The binder covers a mostly helical surface of a bacterial PIN domain-containing protein, where leucine, valine and tryptophan side chains lie among charged and polar residues, beside a glycine-containing loop. The binder is a nanobody, numbered sequentially along its chain rather than by an antibody scheme. All structures and effects described here are computed, and none has been confirmed by experiment.

Target sequence: MAASLLLDAHALLWWLVEPEKLSGIAQKAIGDPAAAIFVSAASGWEIATKARLGQLPGAEGLLLNLPSLLQQQGFQPLAVQLHHGVRAGAYPQAHRDPFDRLLAAQAELEGLQLVSIDPALATFPCRLLW

Starting nanobody: QVQLQESGGGLVQPGSSLRLSCAASGFEIKNKLMHWVRQAPGKGPEWVSIIPAKRDSINYATSVKGRFSISRDNPSKTLYLQMNSLRPEDSAVYYCARWTYDPDADGDGGGGIYYRGQGTQVTVSS

Predicted structure:
């Protein structure tokens, strides 16, 4: 059965820029040509926000080309739907990062494995891969 | 130490070709996203070309598409920019660059680390 993966922003950026920084498991999973790889609109929002706040100096070319790089990788954009937002808001966990909560909700509701190094996400009802 | 050193610039006439080289030291360029940026006097940096870590799918700025070609030679750790049909508006200092992400930076979460060389001057003039 081919894997269906949702990348967090960190995993996406490392895959595009320097994949050797990913775990061996994550590298193999994302690089499997049979895998379906999704990138959330929430991650697009998170990356653009970091850039606006000056946290990604020198990344202008990467950001301008991000949609074409995703297309070239065969990665699928994943829209954020109302029920993703409702679920993310409803989680009882104290974790406050809205991007993380949205990704966890999308992974849970769409049946995707969330690729993330962040152990705090293990408290959500989604499957992590790292 | 991560270092990048550009070379191959010069003064040429319109319509000429130049090949820029970028020697990397302190890291392997294999499986890393590399790019070229240029900066003309009095202007901000302009992205020119990107070669991604995987799939070797290459992107160019519209102003240079069809005239410029990026490539790399992993064994020699060298990135290239072949520039054909040069125009006066291509005159600039050309930099090769490596960008990477560090999520662990304190405070604002750090984000990107940007490496570039000293640049090589390209002047296209009749």
């Amino acid at each position: 059965m081919a894997a269906s993966l949702l990348l967090d922003a960190h995993a996406l950026l490392w895959w595009l820029v320097e994949p050797e920084k990913l775990s061996g498991i994550a590298q193999k999973a994302i690089g499997d040509p049979a895998a379906a790889i999704f990138v959330s609109a929430a991650s697009g929002w998170e990356i653009a926000t970091k850039a606006r706040l000056g946290q990604l100096p020198g990344a202008e070319g990467l950001l301008l080309n991000l949609p074409s790089l995703l297309q070239q990788q065969g990665f699928q954009p994943l829209a954020v739907q109302l029920h993703h937002g409702v679920r993310a808001g409803a989680y009882p966990q104290a974790h406050r990062d809205p991007f993380d909560r949205l990704l966890a909700a999308q992974a849970e509701l769409e049946g995707l494995q969330l690729v993330s190094i962040d152990p705090a996400l293990a408290t959500f009802p989604c499957r992590l891969l790292w | 130490q991560v270092q990048l050193q550009e070379s191959g610039g010069g003064l040429v006439q319109p319509g000429s070709s130049l090949r820029l080289s970028c020697a990397a030291s302190g890291f392997e360029i294999k499986n890393k996203l590399m790019h070229w940026v240029r900066q003309a006097p009095g202007k901000g940096p302009e992205w020119v070309s990107i070669i991604p870590a995987k799939r070797d799918s290459i992107n160019y700025a519209t102003s240079v598409k069809g005239r410029f070609s990026i490539s790399r030679d992993n064994p020699s750790k060298t990135l290239y920019l072949q520039m054909n049909s040069l125009r006066p508006e291509d005159s600039a200092v050309y930099y090769c660059a490596r960008w990477t992400y560090d999520p662990d930076a304190d405070g604002d979460g750090g984000g990107g680390i940007y490496y570039r060389g000293q640049g090589t001057q390209v002047t296209v003039s009749s």

Each candidate is compared with its parent, the best design up to that point.

The first replacement, D108→N in CDR3, is expected to make little difference. The aspartate only grazes target Q55, and the asparagine is similarly marginal near target K50 and Q55, suggesting that this charge matters little.

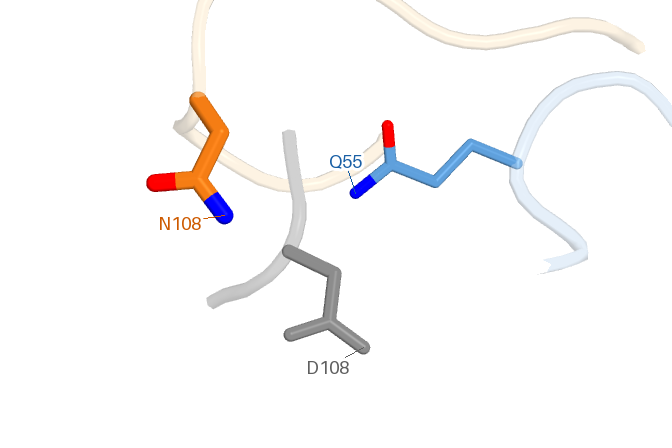
D108→N near target Q55, with the parent overlaid on the new pose, the old side chain gray, the new one orange and target residues blue. Here and below, any dashes link polar atoms that lie close in one sampled model; a bond that most other predictions lack is treated as absent in the text.

D108→S is likewise predicted to be neutral. The shorter serine has no stable contact with the target, consistent with a position at the fringe of the interface.

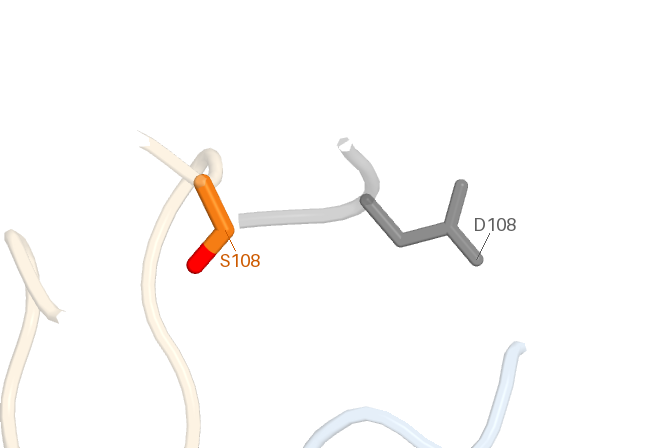
D108→S, with the parent overlaid on the new pose and no target residue near enough to draw.

Together, G110→S and G112→L in CDR3 are expected neither to help nor to hurt. Binder position 110 stays peripheral, while position 112 trades a backbone hydrogen bond with target Q55 for packing against target L56. Binder Y101 loses its own contact with that leucine, so gains and losses may cancel.

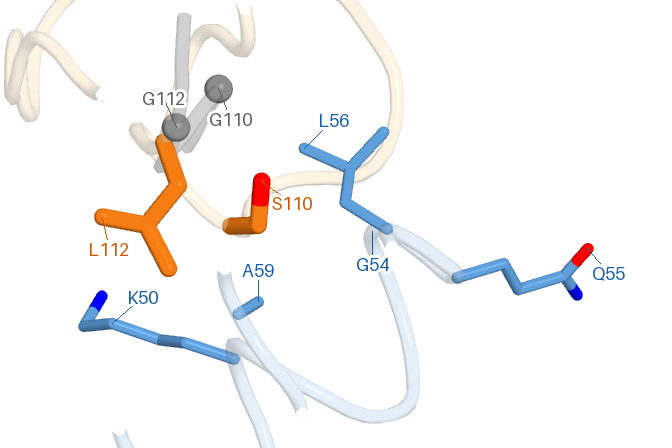
G110→S and G112→L with target K50, G54, Q55, L56 and A59.

Y101→L in CDR3 leaves the prediction about level. The tyrosine lies against target H10, L13 and L56 and makes a backbone hydrogen bond to target W14. Leucine packs against target L13 and W14, apparently preserving enough nonpolar contact.

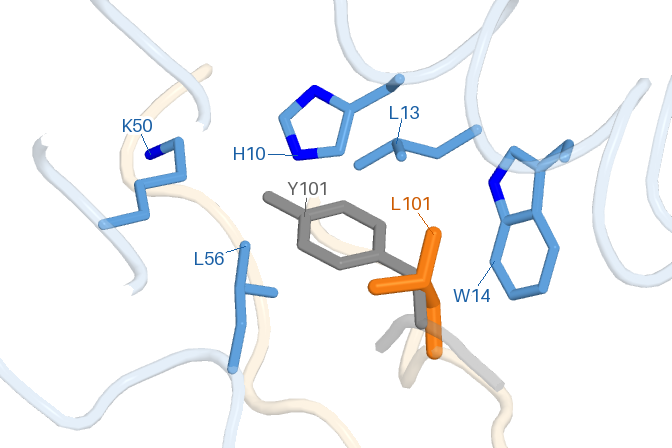
Y101→L with target H10, L13, W14, K50 and L56.

No appreciable effect is expected from combining K54→N in CDR2 with Y114→F in CDR3. The asparagine keeps the lysine's contacts with target W15 and Q73, loses target P19 and adds a hydrogen bond to the W15 backbone. Phenylalanine rests on target G58 as tyrosine does, so that contact needs no hydroxyl.

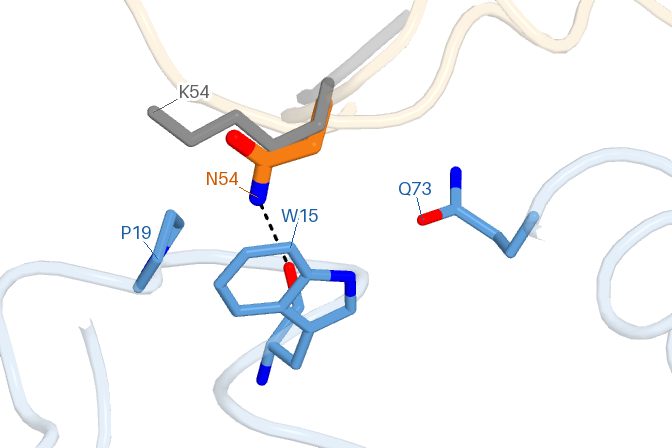
K54→N with target W15, P19 and Q73.

Y114→S is also predicted to change little. Packing against target G58 dwindles to a faint touch on target P57 and G58, which suggests that the ring is dispensable.

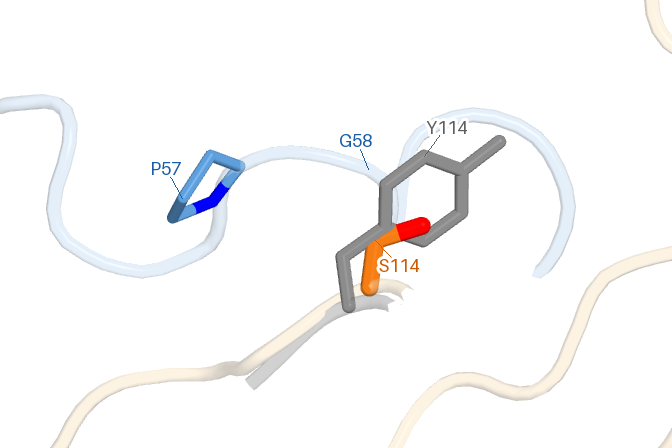
Y114→S with target P57 and G58.

The candidate pairing L33→T in CDR1 with I50→W in CDR2 is expected to hurt severely. In the parent, binder L33 packs against target V17 and shares a backbone hydrogen bond with it, while binder I50 lies on target G61. The candidate has no reliable predicted placement. Threonine may supply too little nonpolar surface, or tryptophan too much bulk, but their effects cannot be separated.

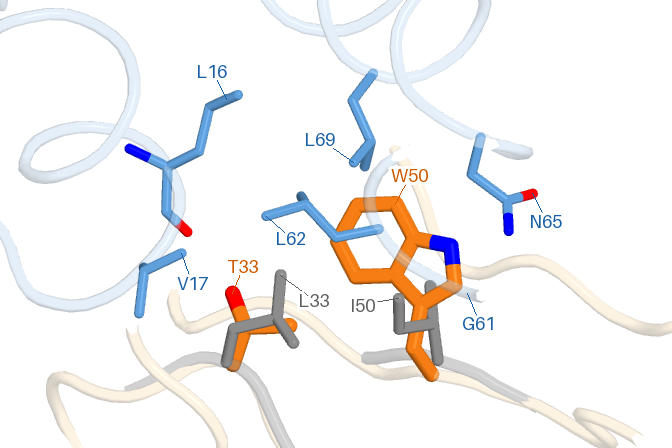
L33→T and I50→W overlaid on the parent's pose, with target L16, V17, G61, L62, N65 and L69.

W99→L in CDR3 is expected to help, and this candidate becomes the parent. Tryptophan contacts target V17, L56, G58, A59 and L62 and hydrogen-bonds to the backbone of target P57, whereas leucine keeps only A59. Elsewhere, binder I50 shifts from target G61 to L62, and binder R55 gains hydrogen bonds to the target backbone at G31 and Q73, although binder N59 and T100 lose hydrogen bonds. The smaller side chain may let the whole nanobody settle more favorably; its local contacts alone do not explain the gain.

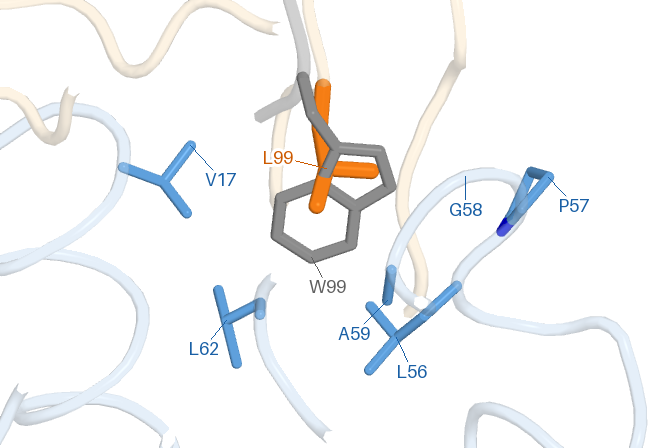
W99→L with target V17, L56, P57, G58, A59 and L62.

On this parent, G109→S in CDR3 is predicted to be neutral. A backbone hydrogen bond to target K50 gives way to glancing contact with target K50 and Q55, so that bond seems to contribute little.

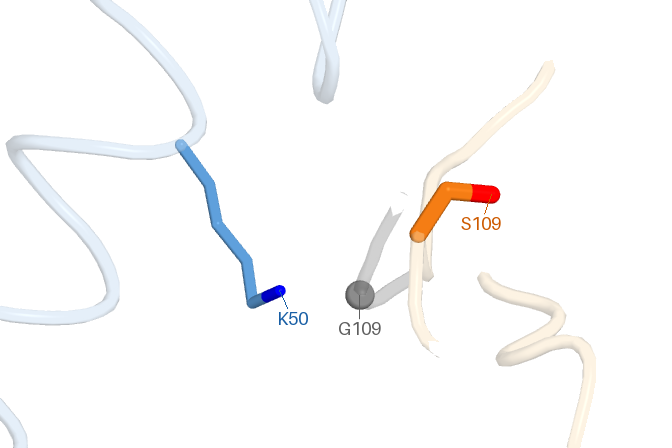
G109→S with target K50.

A53→I in CDR2 is expected to hurt badly. The alanine sits against target P19 and forms a backbone-to-backbone hydrogen bond with target L16. With isoleucine, the complex cannot be modelled with confidence. Such a bond holds the chains close together, probably leaving no room for a larger, branched side chain.

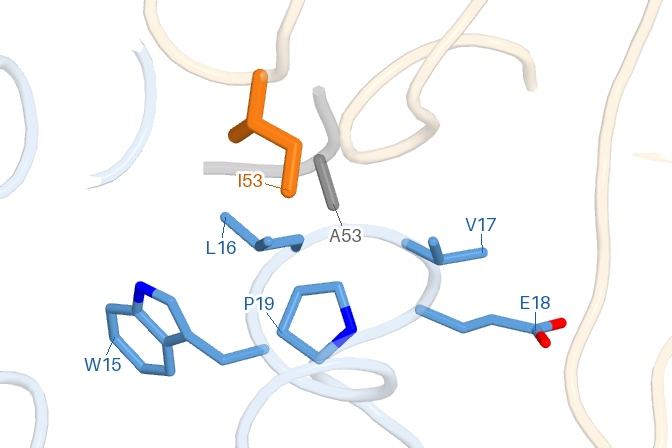
A53→I with target W15, L16, V17, E18 and P19.

Combining I58→T beside binder S57 in CDR2 with Y114→E in CDR3 is expected to help, and both are carried forward. Where isoleucine only brushes target Q72, threonine makes a backbone hydrogen bond to it. Glutamate keeps the tyrosine's contact with target G58 but not P57. Binder N31, H35 and P52 gain packing against target P19, G58 and L16, respectively, while binder G109 loses its bond to target K50. The broader packing may explain the benefit, which cannot be assigned to either replacement alone.

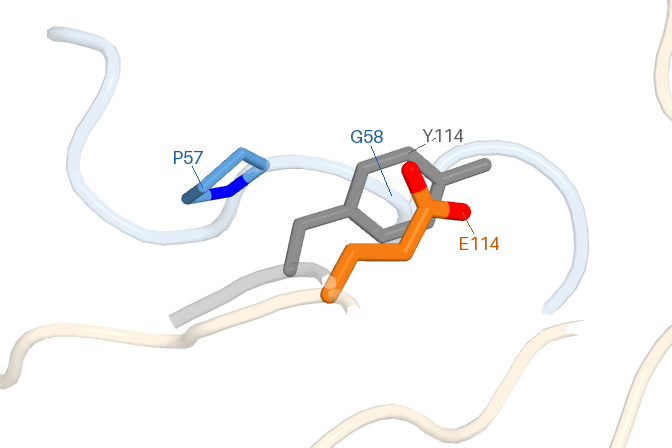
Y114→E with target P57 and G58.

P52→V in CDR2 is also expected to help and joins the parent. Both side chains lie against target L16 and L69, so the visible differences are elsewhere: binder L33 gains target L62, binder A53 gains packing with target L16, and binder N59 exchanges a hydrogen bond to target Q72 for one to N65. Valine may preserve the hydrophobic fit while freeing the loop from proline's backbone constraint.

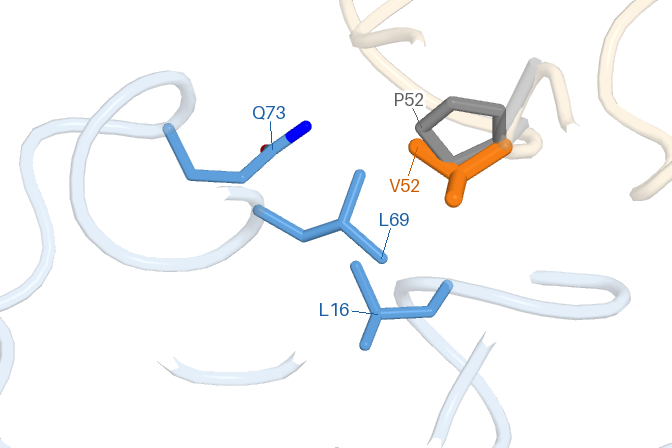
P52→V with target L16, L69 and Q73.

Little change is expected from A105→S in CDR3. Neither residue holds a lasting contact with the target, and a new backbone hydrogen bond from binder Y101 to target K21 brings no evident advantage.

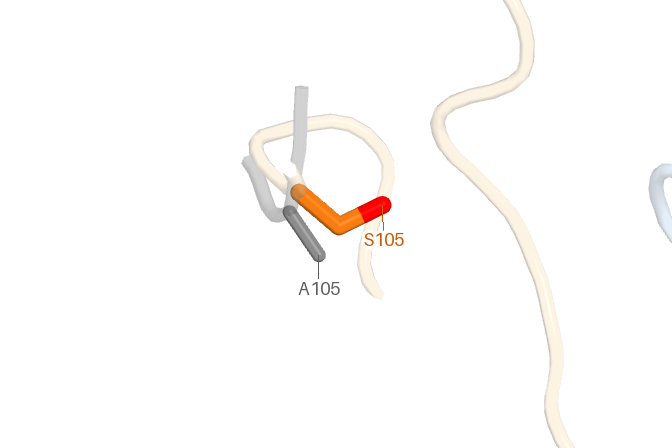
A105→S, with no target residue near enough to draw.

Y101→T is expected to hurt. In this parent the tyrosine packs against target H10, L13, W14, V17 and L56, hydrogen-bonds to H10, and makes backbone hydrogen bonds to target W14 and E18. Threonine retains only the contact with V17. Since leucine is tolerated in the starting design, the likely need is for nonpolar bulk and reach rather than for the ring itself, though the parents differ.

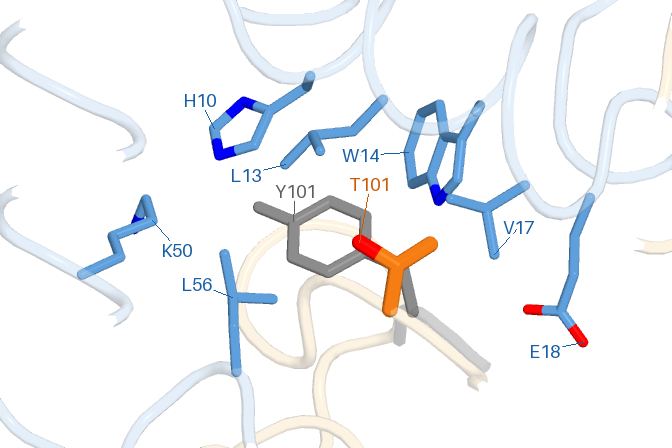
Y101→T with target H10, L13, W14, V17, E18, K50 and L56.

In CDR2, K54→Y is expected to hurt as well. Tyrosine keeps the contacts with target W15 and Q73 but loses target P19. Asparagine also loses P19 in an earlier, neutral candidate, so a likelier cause is that the ring disturbs its neighbors. Binder L33 and A53 lose packing with target L62 and L16, respectively, and binder R55 loses its hydrogen bond to target G31.

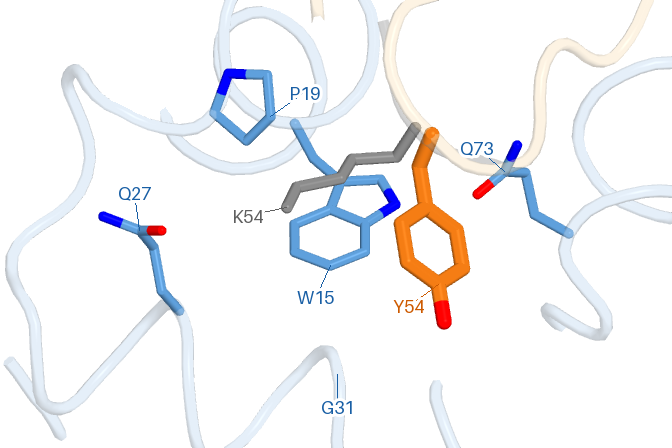
K54→Y with target W15, P19, Q27, G31 and Q73.

D102→E in CDR3 has essentially no predicted effect. Either acid forms a salt bridge with target K21. The longer glutamate also approaches the like-charged target E18, without an apparent net cost.

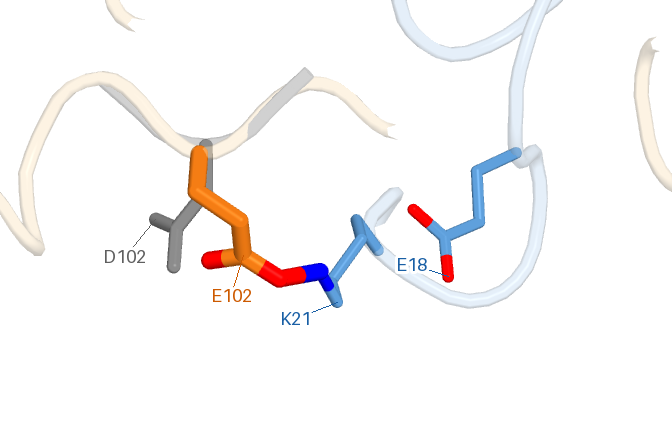
D102→E with target E18 and K21.

E114→N is expected neither to help nor to hurt. Asparagine keeps the contact with target G58 and adds P57, while binder L33 loses target L62. The negative charge at binder position 114 therefore seems unnecessary.

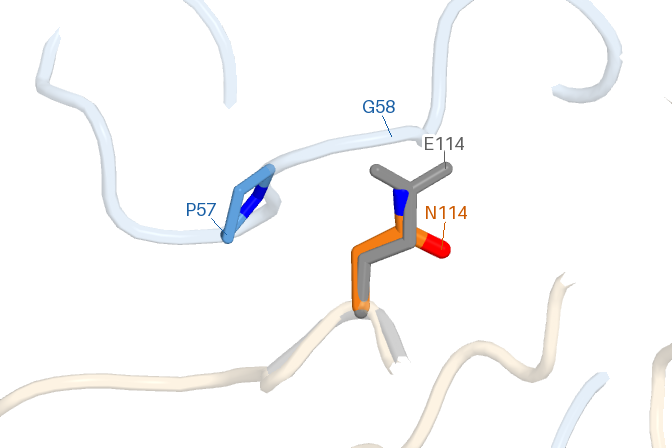
E114→N with target P57 and G58.

With N59→V in CDR2, the prediction again stays about level. Asparagine's hydrogen bonds to target N65 and S68 disappear, but valine still packs against N65 and also reaches target L69. Nonpolar contact may compensate for the lost polar bonds.

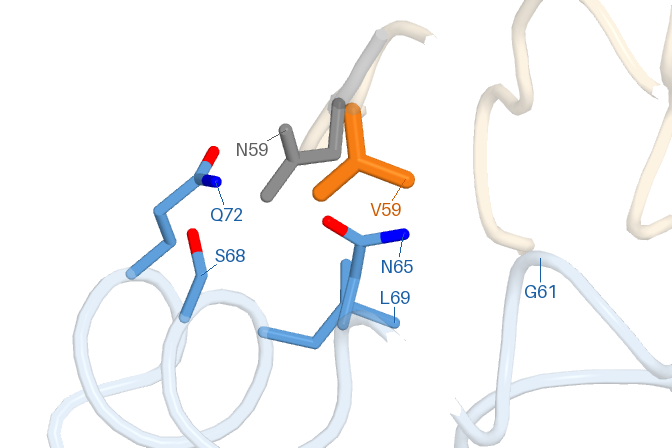
N59→V with target G61, N65, S68, L69 and Q72.

The best design overall carries P52→V, I58→T, W99→L and Y114→E. Together these replacements are expected to help greatly relative to the start, and the interface is modelled with confidence.

Final nanobody: QVQLQESGGGLVQPGSSLRLSCAASGFEIKNKLMHWVRQAPGKGPEWVSIIVAKRDSTNYATSVKGRFSISRDNPSKTLYLQMNSLRPEDSAVYYCARLTYDPDADGDGGGGIEYRGQGTQVTVSS

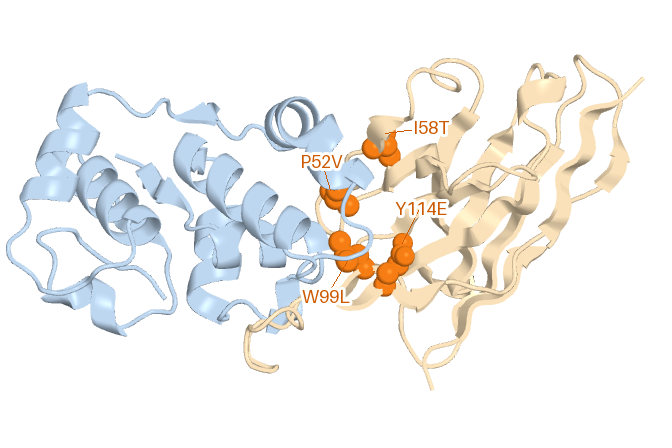
The final complex, with the target pale blue, the binder pale orange and the side chains that differ from the start as orange spheres.

The predictions favor a binder that covers this target's hydrophobic patch with medium-sized aliphatic side chains: binder L33, I50, V52 and L99 against target L16, V17, A59, L62 and L69. Binder L33 and A53 also pair their backbones with target V17 and L16, and position 53 appears to need a small residue. Binder position 101 suits a large side chain with ample nonpolar surface, reaching target L13 and W14. Polar contacts surround this core, with binder K32 and D102 forming salt bridges to target E20 and K21, and CDR2 hydrogen-bonding to target Q72 and Q73.

Binder positions 59, 102, 105, 108, 109 and 114 tolerate the replacements tried. The predictions disfavor isoleucine at 53, tyrosine at 54, threonine at 101, and threonine at 33 combined with tryptophan at 50. At position 99 they prefer leucine to tryptophan, suggesting that a close overall fit matters more here than the reach of that one side chain.